# Interface variants of a minibinder against the MSP domain of D2007.2

The binder covers a patch of β-strands and adjoining loops on the MSP domain of D2007.2, an uncharacterized protein from Caenorhabditis elegans. This surface mixes glycine and alanine with larger aliphatic, polar and charged side chains. All structures and binding outcomes described here are computed, and none is measured.

Target sequence: GVTVIPRVARFSIEGGLSTHTLMNHSDNRIAVKITCSDNNMYRVTPVYATVEPGQSLPLHIARITSDLIKRDRLCVNILEADGNKEAREIFKKNANTRAPASINMALEA

Starting binder, a helical design of 66 residues: NEEEEDSEDFLYLLERFARAFEKGDKSKMRKYVKKLKKFGLGAKAVMDMYPDDKKYRELAKELFSQ

Predicted starting complex, target first:
Amino acid sequence: GVTVIPRVARFSIEGGLSTHTLMNHSDNRIAVKITCSDNNMYRVTPVYATVEPGQSLPLHIARITSDLIKRDRLCVNILEADGNKEAREIFKKNANTRAPASINMALEA
Amino acid sequence: NEEEEDSEDFLYLLERFARAFEKGDKSKMRKYVKKLKKFGLGAKAVMDMYPDDKKYRELAKELFSQ
């Protein structure tokens, strides 16, 4: 399967940077797309990526300096990736035909 | 790659600040502080790159306060 560690990104009102690792334990190449409940408060990189079987992907999440406290989430959306297509293309091609698997991450401030 | 210096990605900016620190290039450090502030990022984001380096953290705090 696919795991993300840690699943919680903790921040203060000073903001900051949180680093996470996505690991592809499956036998299949995967495409990932990362979505966020508040793209003004948080920046994430990468937004799209592919991960080969047995490989990992670093995820970086930054929170702006803000004293607004609320709960937010990242969703790591996952599709199996056939061939050598780029993740963005895979998600566009399958937008209406395949539901991705998802991993939810908590953004706590 | 050869276009990395023109990137406005937050991680790139954090990495470039860190490299400027390693070289002692305060002019470039101030340049990246300005760009990071435009992203809404403060000293904390910079300090989180090397949380155990006291000299790095102290300089980051100083430059962001200017």
């Amino acid at each position: 399967g696919v795991t993300v560690i840690p699943r919680v990104a903790r921040f203060s009102i000073e903001g900051g940077l949180s680093t996470h690792t996505l690991m592809n334990h499956s036998d299949n190449r995967i495409a990932v797309k990362i979505t966020c409940s508040d793209n003004n408060m948080y920046r994430v990189t990468p937004v799209y990526a592919t991960v080969e079987p047995g490989q990992s992907l670093p995820l970086h999440i930054a929170r702006i300096t803000s004293d607004l406290i609320k709960r937010d989430r990242l969703c790591v959306n996952i599709l199996e990736a056939d061939g050598n297509k780029e993740a963005r293309e895979i998600f566009k091609k399958n937008a209406n035909t395949r539901a991705p698997a998802s991993i939810n991450m908590a953004l706590e401030a | 790659n050869e276009e990395e210096e023109d990137s406005e990605d937050f991680l790139y900016l954090l990495e470039r600040f860190a490299r400027a620190f390693e070289k002692g290039d305060k002019s470039k450090m101030r340049k990246y502080v300005k760009k990071l502030k435009k992203f809404g990022l403060g000293a904390k984001a910079v300090m989180d790159m090397y949380p155990d380096d006291k000299k790095y953290r102290e300089l980051a705090k100083e430059l962001f306060s200017q």

From helix 1 of the binder, Phe10 lies across target Leu17, Arg43, Val44, Thr45, His60 and Ala62, with binder Leu11 and Leu14 contacting parts of the same patch. The loop after helix 2 meets target Ala62 and Thr65, while helix 3 covers target Glu14 through Leu17. Each trial applies one or more swaps to the template, meaning the best design so far, and is judged against it.

## The loop glycine and the helix 3 aspartate

In trial 1, Gly40Val is predicted to bind far worse. Binder Gly40 sits in the loop and forms a backbone-to-backbone hydrogen bond with target Thr65, whereas the valine variant has no reliable placement on the target. Glycine allows backbone angles that a β-branched residue resists, so the loop may need either that freedom or the absence of a side chain.

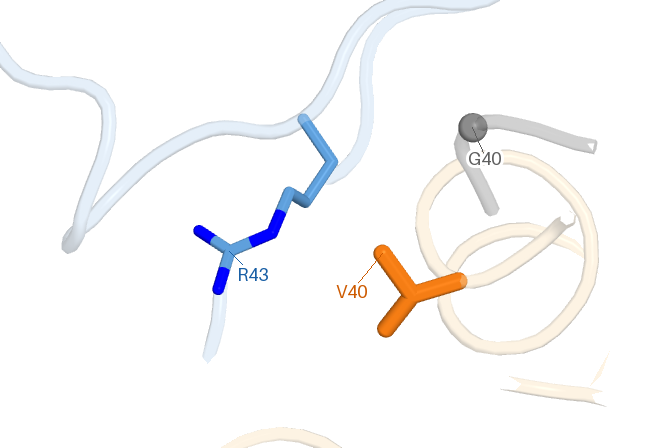
Gly40Val near target Arg43, with the old binder superimposed on the new pose; close-ups show the old side chain in gray, the new in orange and target residues in blue. Here and below, any dashes link polar atoms that lie close in one sampled model; the text follows the consensus of the predictions, so the two can differ.

Trial 2 makes Asp48Glu, and predicted binding is weaker. From helix 3, Asp48 both rests against target Leu17 and hydrogen-bonds to its backbone. Glutamate keeps the bond but loses the packing, while binder Lys44 leaves target Gly16 and gains a hydrogen bond to target Ser12. Since the charge is the same, the extra methylene probably spoils the fit.

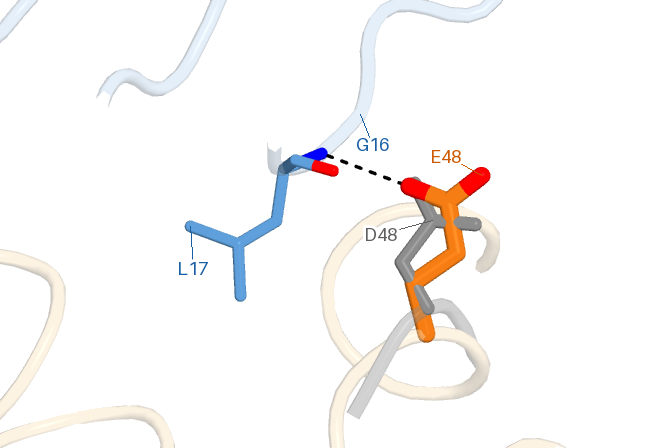
Asp48Glu beside target Gly16 and Leu17.

With Asp48Ser in trial 3, predicted binding is greatly reduced. No dependable bound arrangement emerges, so the new contacts cannot be read. Serine is shorter and uncharged, and may be unable to replace the carboxylate at the backbone of target Leu17. The starting design remains the template.

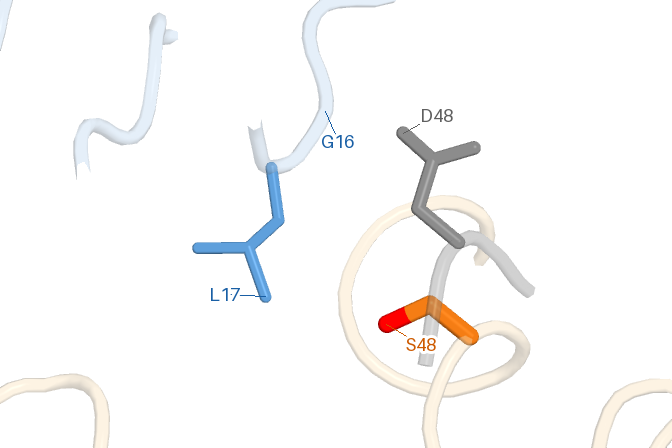
Asp48Ser with target Gly16 and Leu17.

## Helix 1 and the loop over the target strands

Trial 4, Glu2Asp+Leu11Ile+Phe39Lys, is predicted to bind better. On helix 1, Ile11 retains the leucine's contacts with target Thr45 and His60 and adds target Leu17. On helix 2, Phe39 only grazes target Arg43 and Ile64, whereas Lys39 hydrogen-bonds to that arginine through its own backbone. Binder position 2 makes no lasting contact in either form, and binder Asp9 gains a hydrogen bond to target Thr45. The added packing and bonds could both contribute, but no swap is isolated. All three enter the template.

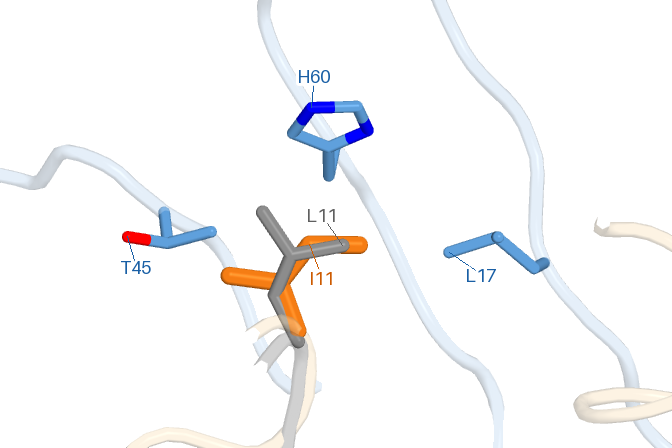
Leu11Ile among target Leu17, Thr45 and His60.

Gly40Phe+Leu41Gln+Lys44Ser, in trial 5, is expected to hurt binding severely. In the template, these positions respectively bond to target Thr65, touch target Ala62 and lie along target Glu14, Gly15 and Gly16. The variant cannot be placed with confidence. Loss of the glycine echoes trial 1, although a polar residue at 41 or a short one at 44 could also be responsible.

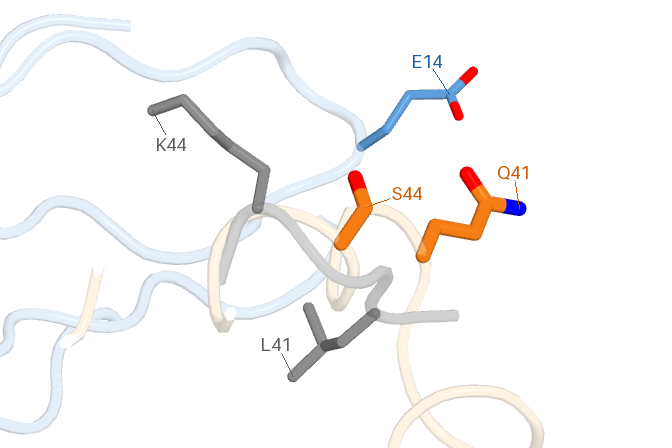
Leu41Gln and Lys44Ser near target Glu14, with the old binder overlaid on the new pose.

Trial 6 introduces Leu41Phe, and predicted binding is essentially unchanged. The ring extends this loop position's reach from target Ala62 to target Arg43, Arg63 and Ile64, and the binder's N-terminus picks up target Asn39 and Arg88. However, binder Asp9 loses its bond to target Thr45, and binder Phe10 and Ile11 lose target Ile61 and Leu17, respectively. Gains and losses appear to cancel, and the template keeps leucine.

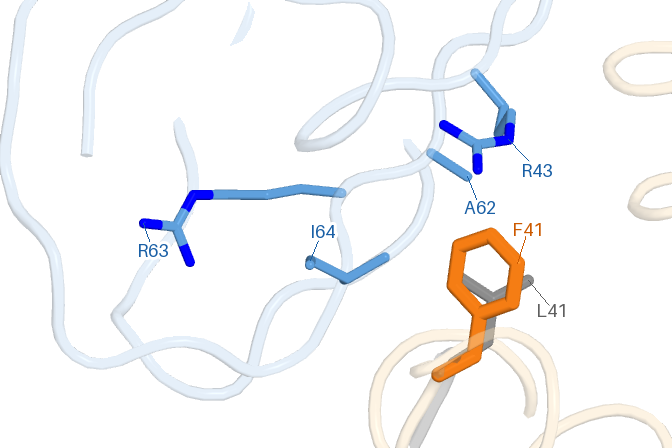
Leu41Phe with target Arg43, Ala62, Arg63 and Ile64.

In trial 7, Leu41Tyr is predicted to diminish binding. Tyrosine touches target Ala62, Arg63 and Ile64, and the same contacts of binder positions 9 to 11 disappear as with phenylalanine, while new ones form at the N-terminus. Unlike phenylalanine, it does not pack against target Arg43. Its hydroxyl may be harder to accommodate here, and the swap is dropped.

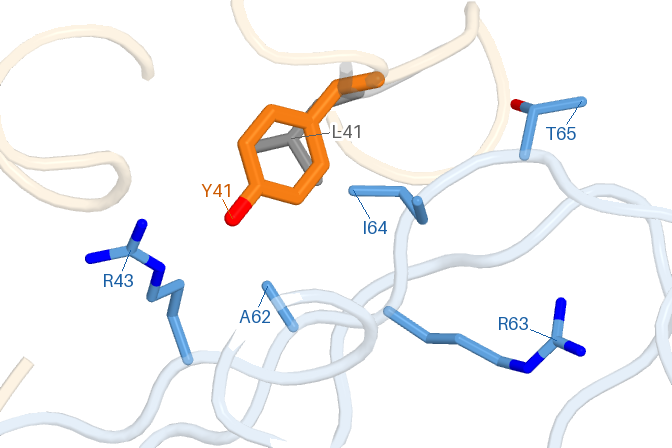
Leu41Tyr with target Arg43 and Ala62 through Thr65.

## Helix 3 and the target's glycine pair

Trial 8 combines Ile11Leu+Lys44His+Ala45Val and is predicted to bind much worse. In the template, Ile11 meets target Leu17, Thr45 and His60, Lys44 runs along target Glu14 through Gly16, and Ala45 sits on target Gly16. The variant yields no trustworthy complex. Leucine at 11 is compatible with the starting interface, which casts suspicion on the helix 3 swaps without separating them.

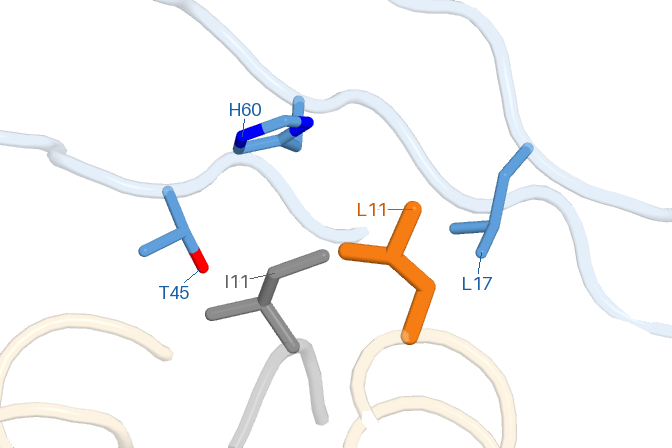
Ile11Leu beside target Leu17, Thr45 and His60.

Trial 9 makes Ala45Val alone, and predicted binding is improved. Valine keeps the contact with target Gly16 and also reaches target Ala62. These small residues plausibly leave a hollow that its branched, nonpolar side chain fills. Binder Leu41 gains target Ile64, although binder Ile11 and Met49 lose target Leu17 and the bond from binder Gly40 to target Thr65 drops out. Val45 joins the template. This result makes Lys44His the likeliest liability in trial 8, though the combination itself could be at fault.

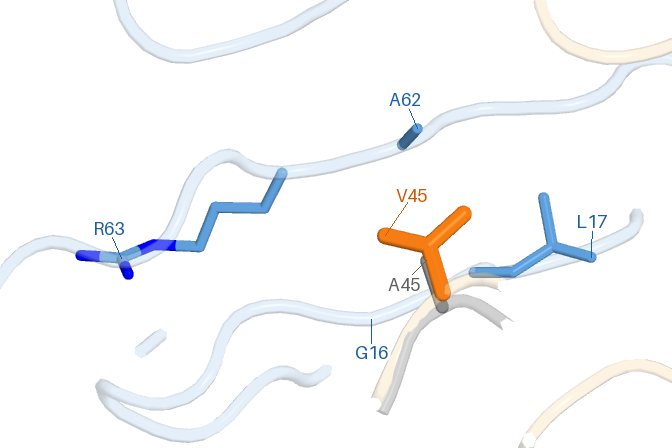
Ala45Val with target Gly16, Leu17, Ala62 and Arg63.

For Asp9Leu+Lys44Arg+Val45Lys, trial 10, predicted binding is far weaker. The swaps replace the aspartate bonded to target Thr45, the lysine lying over target Glu14 through Gly16, and the valine against target Gly16 and Ala62. No convincing pose remains. A long, charged side chain seems poorly suited to the valine's small nonpolar site, but the three effects cannot be told apart.

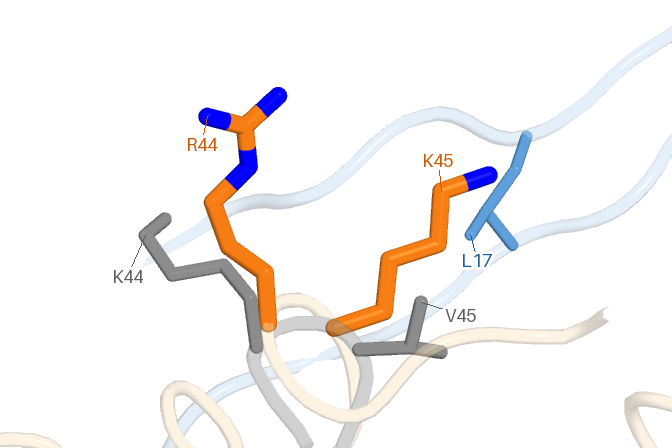
Val45Lys and Lys44Arg near target Leu17, with the old binder superimposed on the new pose.

## Positions outside the contact surface

Val33Ala, in trial 11, is expected to hurt binding. Neither residue at this helix 2 position holds a contact with the target. Even so, binder Lys39 loses its backbone bond to target Arg43 and brings its positive charge close to that arginine. Binder Asp9 and Val45 lose packing against target Thr45 and Ala62, respectively, although binder Gly40 regains its bond to target Thr65. The valine may support the fold that positions these residues, and it is retained.

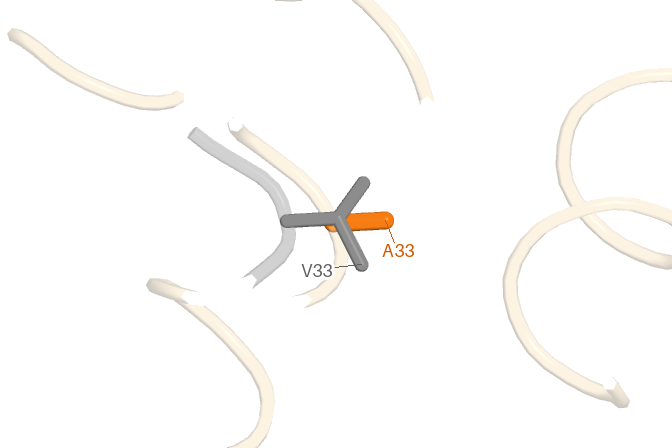
Val33Ala, with no target residue near enough to draw.

Trial 12, Asp6Ser+Tyr50Lys+Leu59Val, is predicted to boost binding. Binder positions 6 and 50 lie in loops and 59 lies in helix 4, and none engages the target consistently before or after. Binder Met49 regains its packing against target Leu17, but the contacts otherwise leave the improvement unexplained. The three swaps pass into the template together.

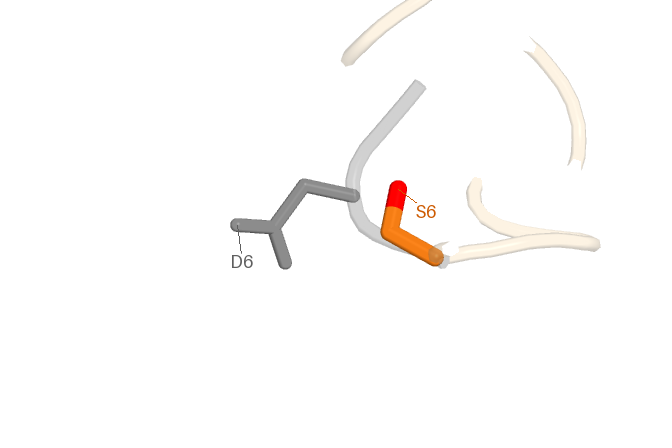
Asp6Ser, with no target residue close enough to appear.

## The rim and center of the interface

In trial 13, Asp9Leu+Gly42Gln+Lys44Leu leaves predicted binding sharply reduced. The template's loop residues Asp9 and Gly42 only brush target Thr45 and Thr65, respectively, whereas Lys44 covers target Glu14 through Gly16. The variant's position on the target is uncertain. Leucine lacks lysine's reach and its positive charge near the glutamate, and losing a loop glycine could add strain, but neither explanation is tested separately.

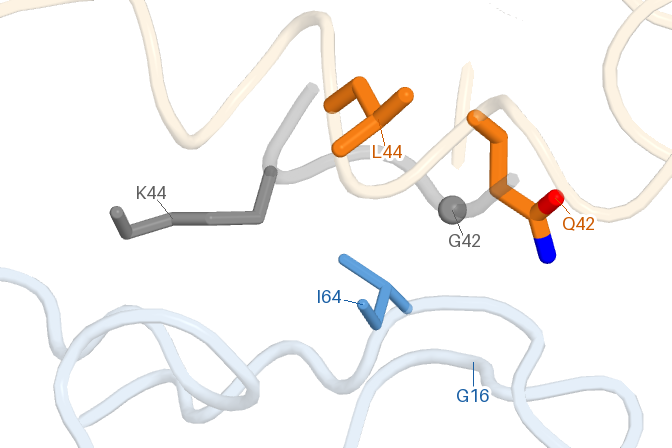
Lys44Leu and Gly42Gln near target Gly16 and Ile64, with the old binder overlaid on the new pose.

Trial 14 applies Lys39Met+Val45Ala+Asp48Glu, and the variant is predicted to bind far worse. Met39 preserves the backbone bond to target Arg43, so that bond does not require lysine. Ala45 loses target Ala62, and Glu48 touches target Leu17 without bonding to its backbone. Binder Leu41 and Met49 lose target Ile64 and Leu17, respectively, while binder Ile11 gains target Leu17 and binder Lys44 forms a salt bridge with target Glu14. The decline agrees with trials 2 and 9, which favor aspartate at 48 and valine at 45.

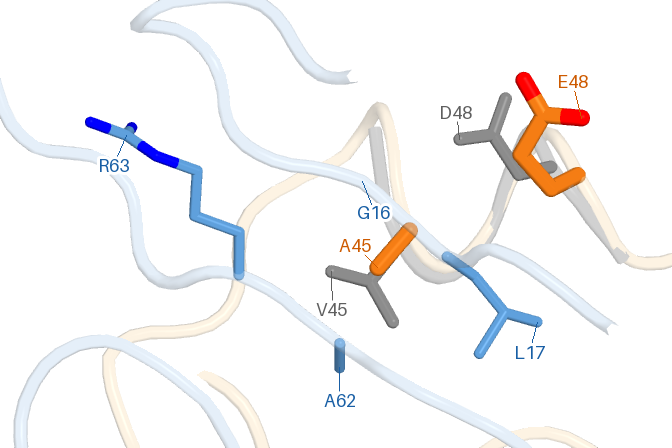
Val45Ala and Asp48Glu with target Gly16, Leu17, Ala62 and Arg63.

With Asp9Lys+Arg16Gln+Leu41Phe in trial 15, predicted binding stays about the same. Phe41 adds target Arg43 and Arg63 to the leucine's contacts, while binder Lys9 and Gln16 make no persistent contact. Binder Glu4 gains a salt bridge to target Arg88, but binder Lys39 loses its bond to target Arg43, and binder Lys44 and Val45 lose target Glu14 and Ala62, respectively. As in trial 6, contacts seem to be traded without net benefit, and the template stands.

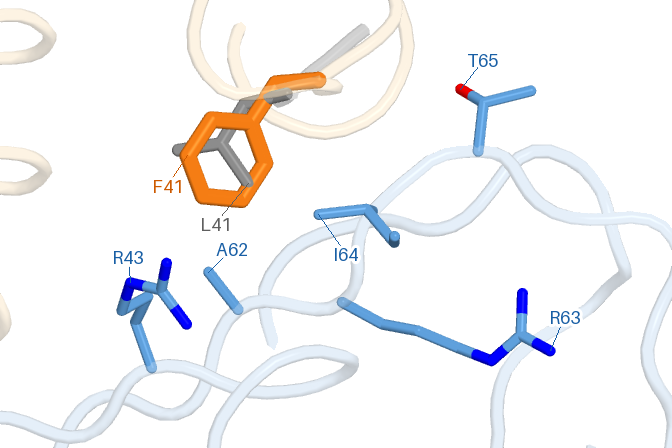
Leu41Phe beside target Arg43 and Ala62 through Thr65.

## The interface as a whole

The best design is that of trial 12, which is predicted to bind far better than the start and has a confidently modelled interface. It carries Glu2Asp+Asp6Ser+Leu11Ile+Phe39Lys+Ala45Val+Tyr50Lys+Leu59Val.

Final binder sequence: NDEEESSEDFIYLLERFARAFEKGDKSKMRKYVKKLKKKGLGAKVVMDMKPDDKKYREVAKELFSQ

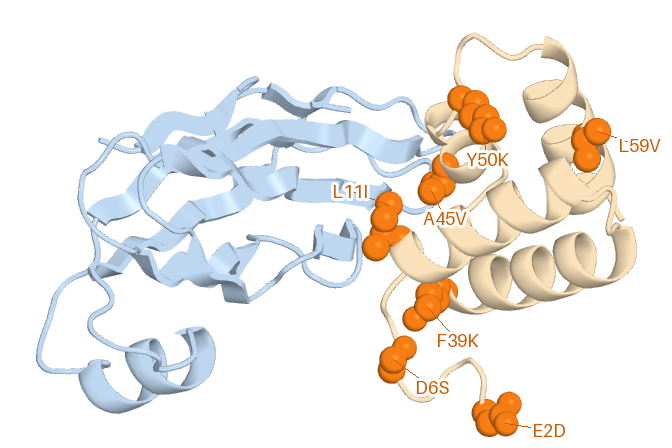
The final complex, with the target in pale blue, the binder in pale orange and side chains that differ from the start as orange spheres.

The predictions favor nonpolar coverage of the target's strands. Binder Phe10 spans target Arg43 through Thr45 and His60 through Ala62, and binder Leu14 and Met49 cover target Leu17, although none of these three is varied. Isoleucine suits binder position 11, with the caveat that it arrives alongside other swaps. The clearest single gain is a compact, branched valine at 45, over target Gly16 and Ala62. At binder position 41, leucine and phenylalanine fare alike and tyrosine fares worse.

Around this packing, the predictions favor hydrogen bonds involving backbone atoms: binder Lys39 to target Arg43, binder Gly40 to target Thr65, and binder Asp48 to target Leu17. The Gly40 bond comes and goes, so glycine's shape may matter more than the bond itself. Lysine is the prudent choice at 44, since every variant replacing it is predicted to bind far worse, though always with other swaps present. The predictions argue against bulk at binder position 40, glutamate or serine at 48, alanine in place of Val33 and, less certainly, a long charged side chain at 45.